Designing a minibinder against UPF0102 protein X474_05150

The target was UPF0102 protein X474_05150 from Desulfarculaceae: MAGRIPQKRGTLAEKWVAAQLIKAGYTIEATNRRLGGGEIDIICLDGPVLVFLEVKSRSRNQYGLPEEAVDQHKRARLINAATAYLAQREGPVPLCRFDVAAVQMEQGRPQALRLIKDAFRPGD

The starting binder was: DFEVFARIPANMSPEDVKEIMAMVVDRLRAENGDPDVYARMTRGRDENGDAYFRVRFYRRRDRRRRRR

Predicted complex (target, then binder):
């Protein structure tokens, strides 16, 4: 079998977020891209802005942790992946943003989305 | 009737695309309170070689009536 390595399938939360983004007018450019030593859950366009989106899901039982923030090691991997993605992308480099999609899961199903725009910036 | 256009990179799983579009349709039904919203997806390739999926949403009352 000399075919391509199969594309990684998205999680339920990731697919659900993509659906919400499409409904909101975003354009999905890629999902589950692994490069530069990291992985980006969703890459999309918010108008002219290229968004690198991390999907974080939590159940109602996960109370007391305010961290919808991306930890420092994950930030580094996301920045490396985004940099590698931009190096491969044709055309002028767009304005970029790193967002978090916080998904409330109940009984294994996504229920609510909180989109945290500009959740972190490189060099913070 | 309305259309949603989604351009999807060629390397995205077709199965994931179908599931995502189904979620969009389900959400639109819930928001409208109308179970008669249906979606038809067609596939193609744009001039840049990227795959695209066109999704048309329509109500059952607007079904094609090609026969008598």
């Amino acid at each position: 079998m000399a075919g391509r390595i199969p594309q990684k399938r998205g999680t339920l939360a990731e697919k659900w977020v993509a659906a919400q983004l499409i409904k909101a007018g975003y354009t999905i450019e890629a999902t589950n891209r692994r490069l530069g030593g990291g992985e980006i859950d969703i890459i999309c366009l918010d108008g002219p802005v290229l968004v690198f989106l991390e999907v974080k899901s939590r159940s109602r039982n996960q109370y007391g942790l305010p961290e919808e923030a991306v930890d420092q090691h994950k930030r580094a991997r996301l920045i490396n992946a985004a940099t590698a993605y931009l190096a491969q992308r044709e055309g002028p480099v767009p304005l970029c943003r790193f967002d978090v999609a916080a998904v409330q899961m109940e009984q294994g199903r996504p229920q609510a989305l909180r989109l945290i725009k500009d959740a972190f910036r490189p060099g913070d | 009737d309305f259309e949603v256009f989604a351009r999807i990179p060629a390397n995205m799983s077709p199965e994931d695309v179908k599931e995502i579009m189904a979620m969009v349709v389900d959400r639109l039904r819930a928001e409208n309170g109308d179970p008669d919203v249906y979606a038809r997806m067609t596939r193609g390739r744009d001039e840049n070689g990227d795959a695209y999926f066109r999704v048309r949403f329509y109500r059952r009352r607007d079904r094609r009536r090609r026969r008598r």

Nothing was tested in the laboratory; all structures and all effects on binding were a model's predictions.

1. The change P9S replaced a proline in the binder's first strand, whose contacts were unknown because the starting design could not be placed reliably on the target. It was predicted to be deleterious, and the starting design remained the current lead. The variant had no dependable placement either, so no contact explained the result.

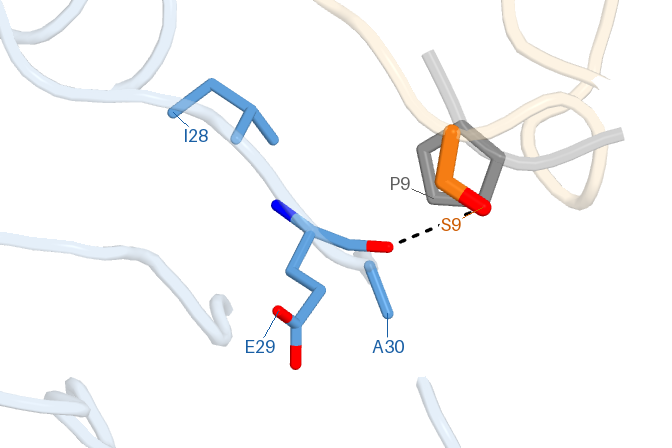
P9S is shown with the old side chain in gray, the new one in orange and target residues I28, E29 and A30 in blue. These views use one predicted model apiece and draw its polar contacts as dashes; only those that persist from model to model count as bonds in the text.

2. R64E reversed a charge in the binder's arginine-rich tail, where again no contacts could be assigned. The change was predicted to be neutral and was not kept. How the binder met the target was still unresolved.

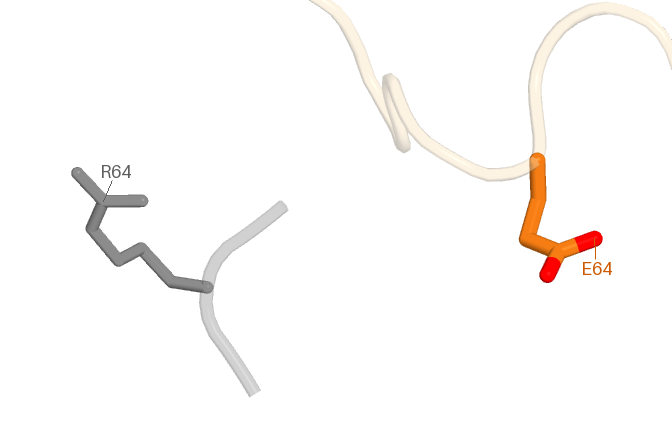
R64E is shown with the old binder laid onto the new pose and no target residue close enough to draw.

3. R27A removed a long, positive side chain, with no known partners, from the binder's helix. This was predicted to be beneficial, and the design became the current lead. The binder now adopted a well-defined position, with A27 against target K23. An arginine there had probably been repelled by that lysine.

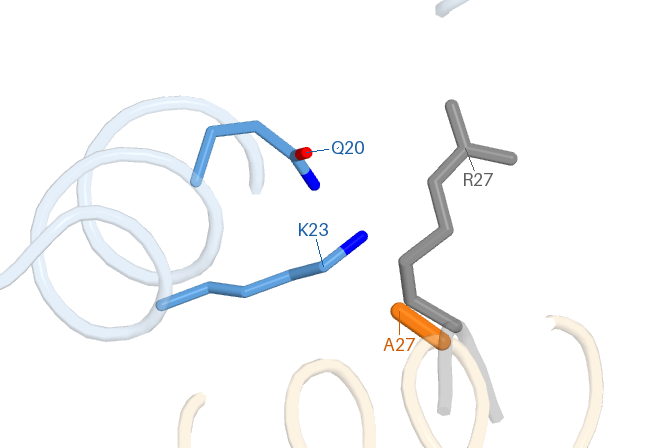
R27A is shown with target Q20 and K23.

4. This design combined P9S with D50R. Binder P9 had rested against target I28, E29 and A30, while D50, in the third strand, had made no lasting contact. The pair was predicted to be advantageous, and both changes were carried forward. S9 formed a backbone-to-backbone hydrogen bond with target I28 and another hydrogen bond to the backbone of E29. R50 made a salt bridge with target E29, although it also lay near the target's positive R89. Serine has the backbone NH that proline lacks, which may have helped the strands pair, but P9S alone had been unfavorable in the starting design, and neither change could be credited separately.

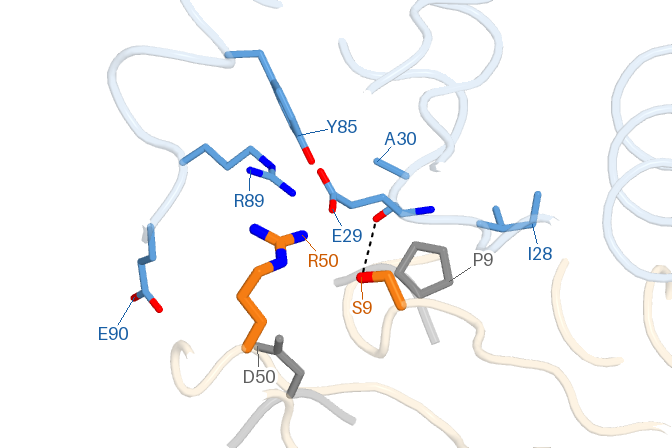
P9S and D50R are shown with target I28, E29, A30, Y85, R89 and E90.

5. I20K and E31R placed two positive residues on the binder's helix. I20 had nestled against target K15, A18 and A19, and E31 had formed a salt bridge with target K23. Together the changes were predicted to be severely damaging, and the current lead stood. The model could no longer place the binder reliably. Either change could have been responsible, since one put a charge into a largely nonpolar contact beside target K15, and the other set a positive residue opposite K23.

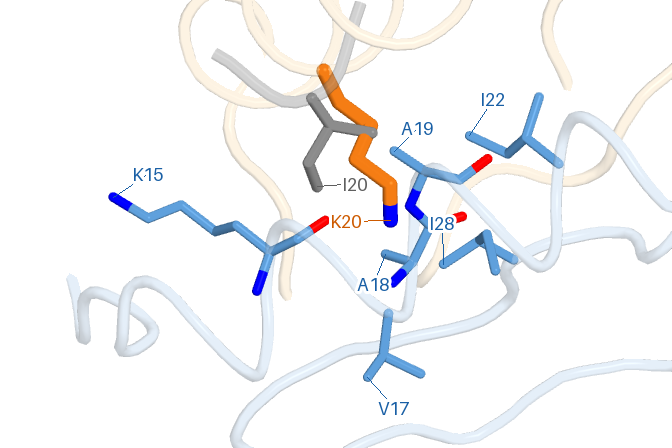
I20K is shown laid onto the earlier design's pose, with target K15, V17, A18, A19, I22 and I28.

6. M12V shortened a residue in the loop before the binder's helix, where methionine had touched target I28, A30 and T31. Predicted to be beneficial, it entered the current lead. V12 kept the contacts with A30 and T31, and binder I8 now lay against target I28. The compact valine may have let the neighboring strand settle more closely.

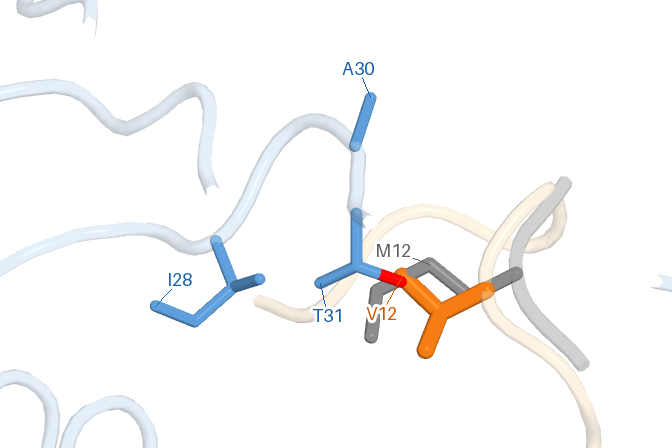
M12V is shown with target I28, A30 and T31.

7. E31D shortened the binder's acidic partner for target K23 by one carbon. The change was predicted to be tolerated, with no gain, so the current lead kept E31. Aspartate made the same salt bridge, suggesting that the flexible lysine could accommodate either length.

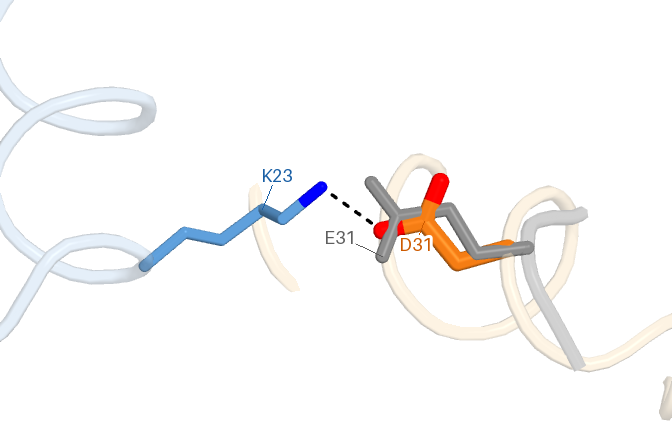
E31D is shown beside target K23.

8. N11S and R66Y altered two loop positions in the binder. N11 had only grazed target Q7, and R66 had no persistent partner. The combination was predicted to be advantageous and became the current lead. S11 lightly brushed target E29 and A30, while Y66 also lacked a steady contact. These contacts did not explain the gain or show which change supplied it.

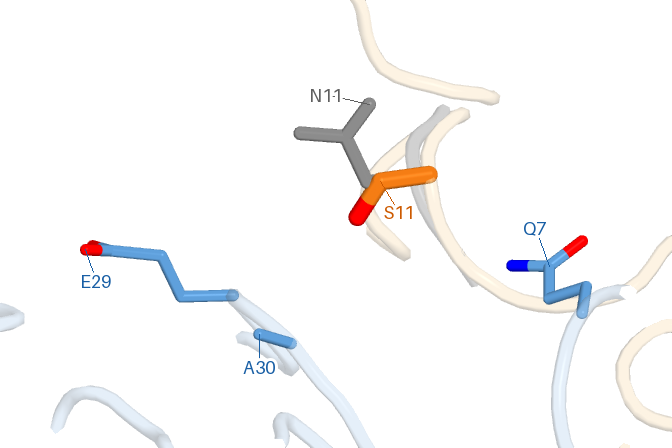
N11S is shown with target Q7, E29 and A30.

9. D16N was made together with N48S. Binder D16, in the helix, had formed salt bridges with target R9 and K15 and a hydrogen bond to the backbone of G10, whereas loop residue N48 had scarcely reached target E90. The result was predicted to be strongly deleterious, and neither change was kept. N16 still touched target R9 and found a hydrogen bond to T31, but both salt bridges and the bond to G10 were gone. S48 only skimmed target E90 and G91, and binder M23 lost target A19. Gains elsewhere, linking binder E15 to target R9 and binder R50 and Y52 to target E29, did not compensate. Losing the charge at position 16 was the likelier cause.

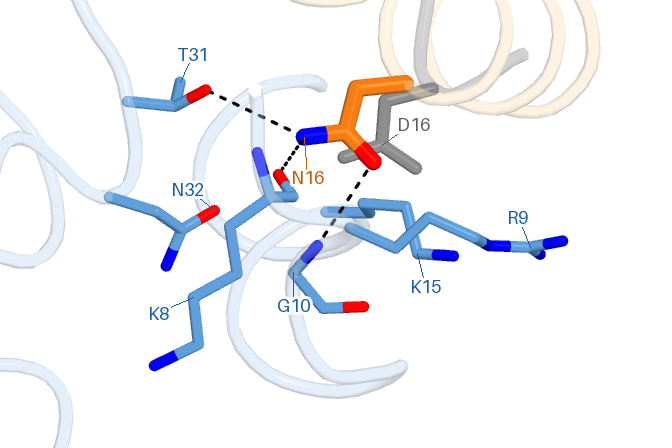
D16N is shown with target K8, R9, G10, K15, T31 and N32.

10. D16Q, on its own, replaced the same binder aspartate that had bridged target R9 and K15. It was predicted to be severely damaging, leaving the current lead in place. No reliable binding arrangement remained. With two neutral amides of different lengths both faring badly, this positive patch of the target appeared to need a negative partner.

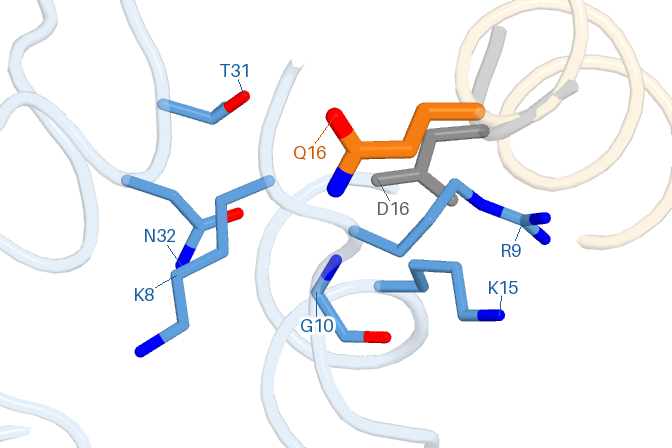
D16Q is shown laid onto the earlier design's pose, with target K8, R9, G10, K15, T31 and N32.

11. V24A trimmed a binder helix residue that had leaned on target A19 and I22. The smaller side chain was predicted to be beneficial, and this design became the current lead. A24 touched only A19, and the surrounding contacts shifted. Binder A6 reached target G25, binder R7 gained a backbone hydrogen bond with target Y26, and binder L28 met target K23, while binder I8 and M23 lost target I22 and A19, respectively. Alanine suits a helix better than valine does, and its size may have allowed a fit that extended the strand pairing.

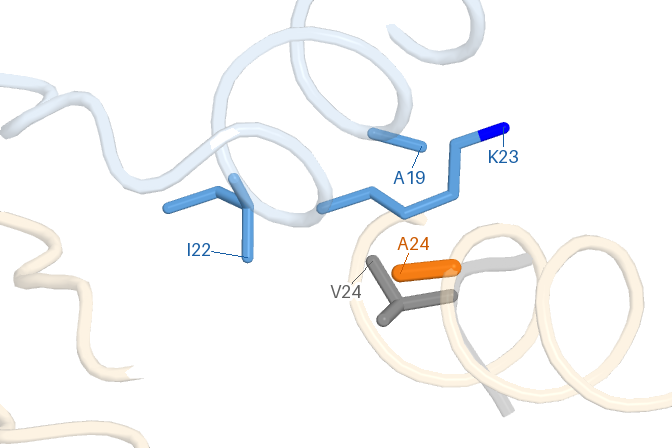
V24A is shown with target A19, I22 and K23.

12. S13P put a proline just before the binder's helix, where serine had touched target Q7. Its effect was predicted to be neutral, and S13 was retained. P13 contacted both Q7 and R9 of the target, but extra contact with this loop apparently added little.

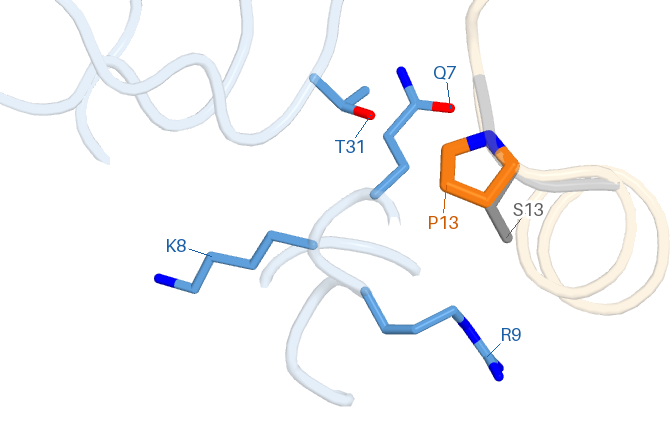
S13P is shown with target Q7, K8, R9 and T31.

13. E31D was tried again on the newer lead, in which binder E31 both lay against target K23 and formed a salt bridge with it. Once more it was predicted to be tolerated without improvement, and it was not adopted. D31 preserved both interactions, supporting the idea that charge mattered more than length here.

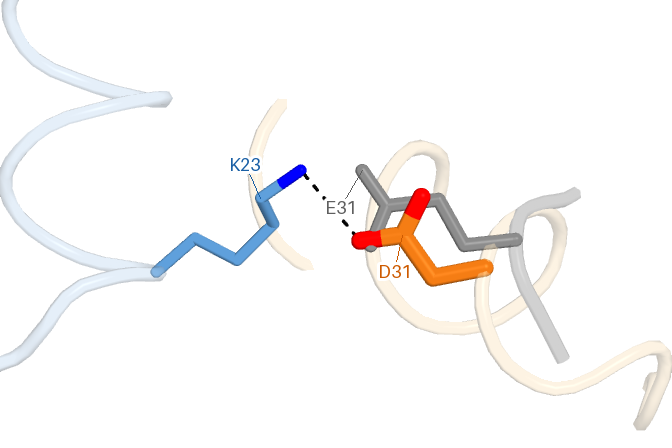
E31D is shown with target K23.

14. I8V and L28F shrank one nonpolar binder residue and enlarged another. I8, in the first strand, had touched target I28, and L28, in the helix, had touched target K23. The pair was predicted to be deleterious and was dropped. V8 contacted target I22 and I28, and F28 stayed against K23. However, binder A6 lost target I22 and G25, and binder R7 lost its backbone bond with target Y26. One or both changes may have loosened that end of the strand pairing.

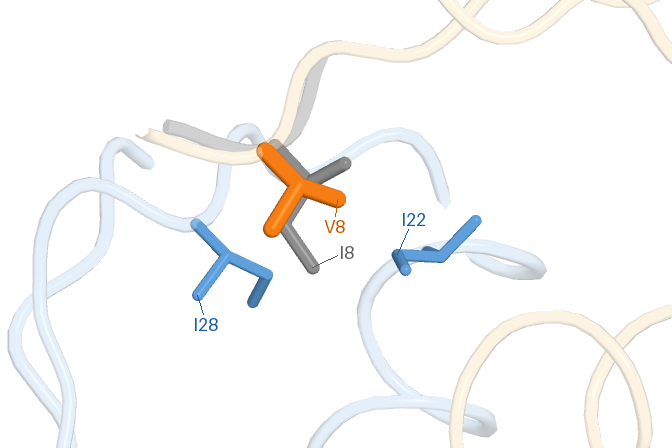
I8V is shown with target I22 and I28.

15. R7N was combined with I20R. Binder R7 had made backbone hydrogen bonds with target Y26 and I28, and had also touched and hydrogen-bonded to T27. Binder I20 had sat against target K15, A18 and A19. These changes were predicted to be highly damaging, so the current lead was unchanged. The binder again lacked a credible placement. Both designs with a positive residue at position 20 had ended this way, suggesting a need for a nonpolar side chain, although each carried a second change that could have contributed.

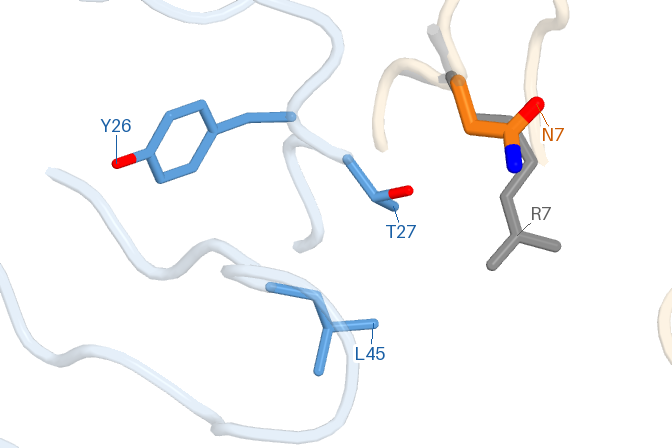
R7N is shown laid onto the earlier design's pose, with target Y26, T27 and L45.

16. V12L and V25A changed two binder valines. V12 had by now been touching only target T31, and V25, in the helix, had no regular target contact. This design was predicted to be deleterious, and both valines stayed. L12 reached target I28, A30 and T31, as methionine once had. Binder V4, A24 and Y52 gained contacts with target K23, I22 and E29, respectively, but binder R7 lost its backbone bond with target Y26. A longer residue at position 12 may have disturbed the strand pairing, though V25A could also have weakened the binder's own packing.

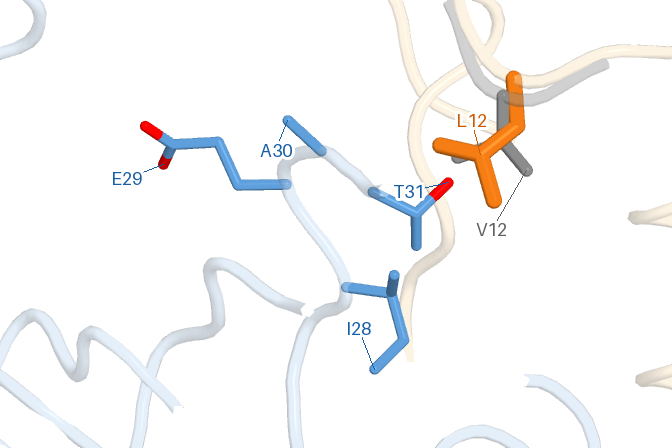
V12L is shown with target I28, E29, A30 and T31.

17. A27I enlarged the binder alanine that had rested on target K23. The added bulk was predicted to be neutral, and the current lead kept alanine. I27 touched target Q20 as well as K23. Since a larger uncharged residue fitted, the original arginine's drawback had more probably been charge than size.

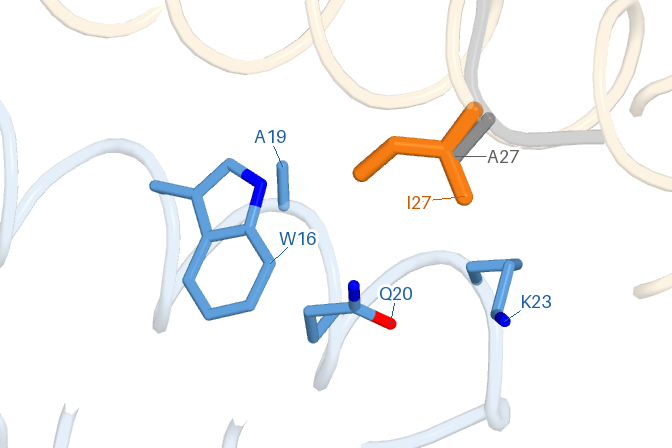
A27I is shown with target W16, A19, Q20 and K23.

The best design overall was design 11, which carried P9S, N11S, M12V, V24A, R27A, D50R and R66Y. It had a confidently modelled interface and was predicted to be far better than the start. Its sequence was: DFEVFARISASVSPEDVKEIMAMAVDALRAENGDPDVYARMTRGRDENGRAYFRVRFYRRRDRRRYRR

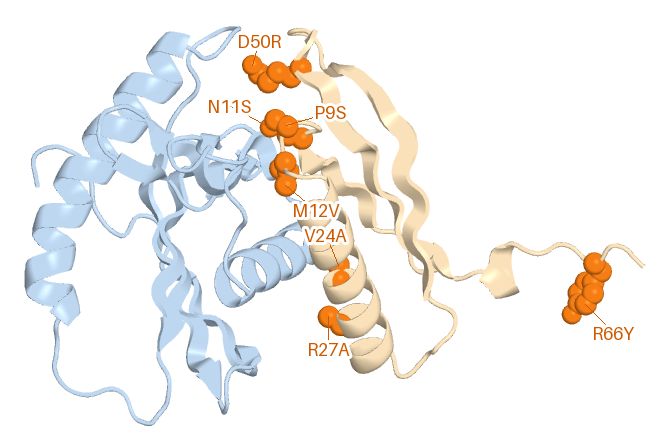
The whole final complex is shown with the target in pale blue, the binder in pale orange and the side chains that differ from the start as orange spheres.

The predictions favored a binder that paired a strand with the target's Y26 to E29 segment and laid a helix along the target's K15 to K23 surface. In the strand, binder R7 and S9 supplied backbone hydrogen bonds, with nonpolar A6 and I8 beside them and a compact valine at loop position 12. Binder R50 added a positive partner for target E29, while Y52 and F57 covered target T27 and I22.

On the binder's helix, the predictions favored aspartate at 16, joined by E19, facing target R9 and K15. They also favored a nonpolar residue at 20, a small one at 24, an uncharged one at 27 and either acid at 31 opposite target K23. They argued against neutralizing position 16 or placing a positive charge at 27. Less certainly, because these changes came in pairs, they also disfavored positive residues at 20 or 31 and any repacking that cost the backbone bond to target Y26.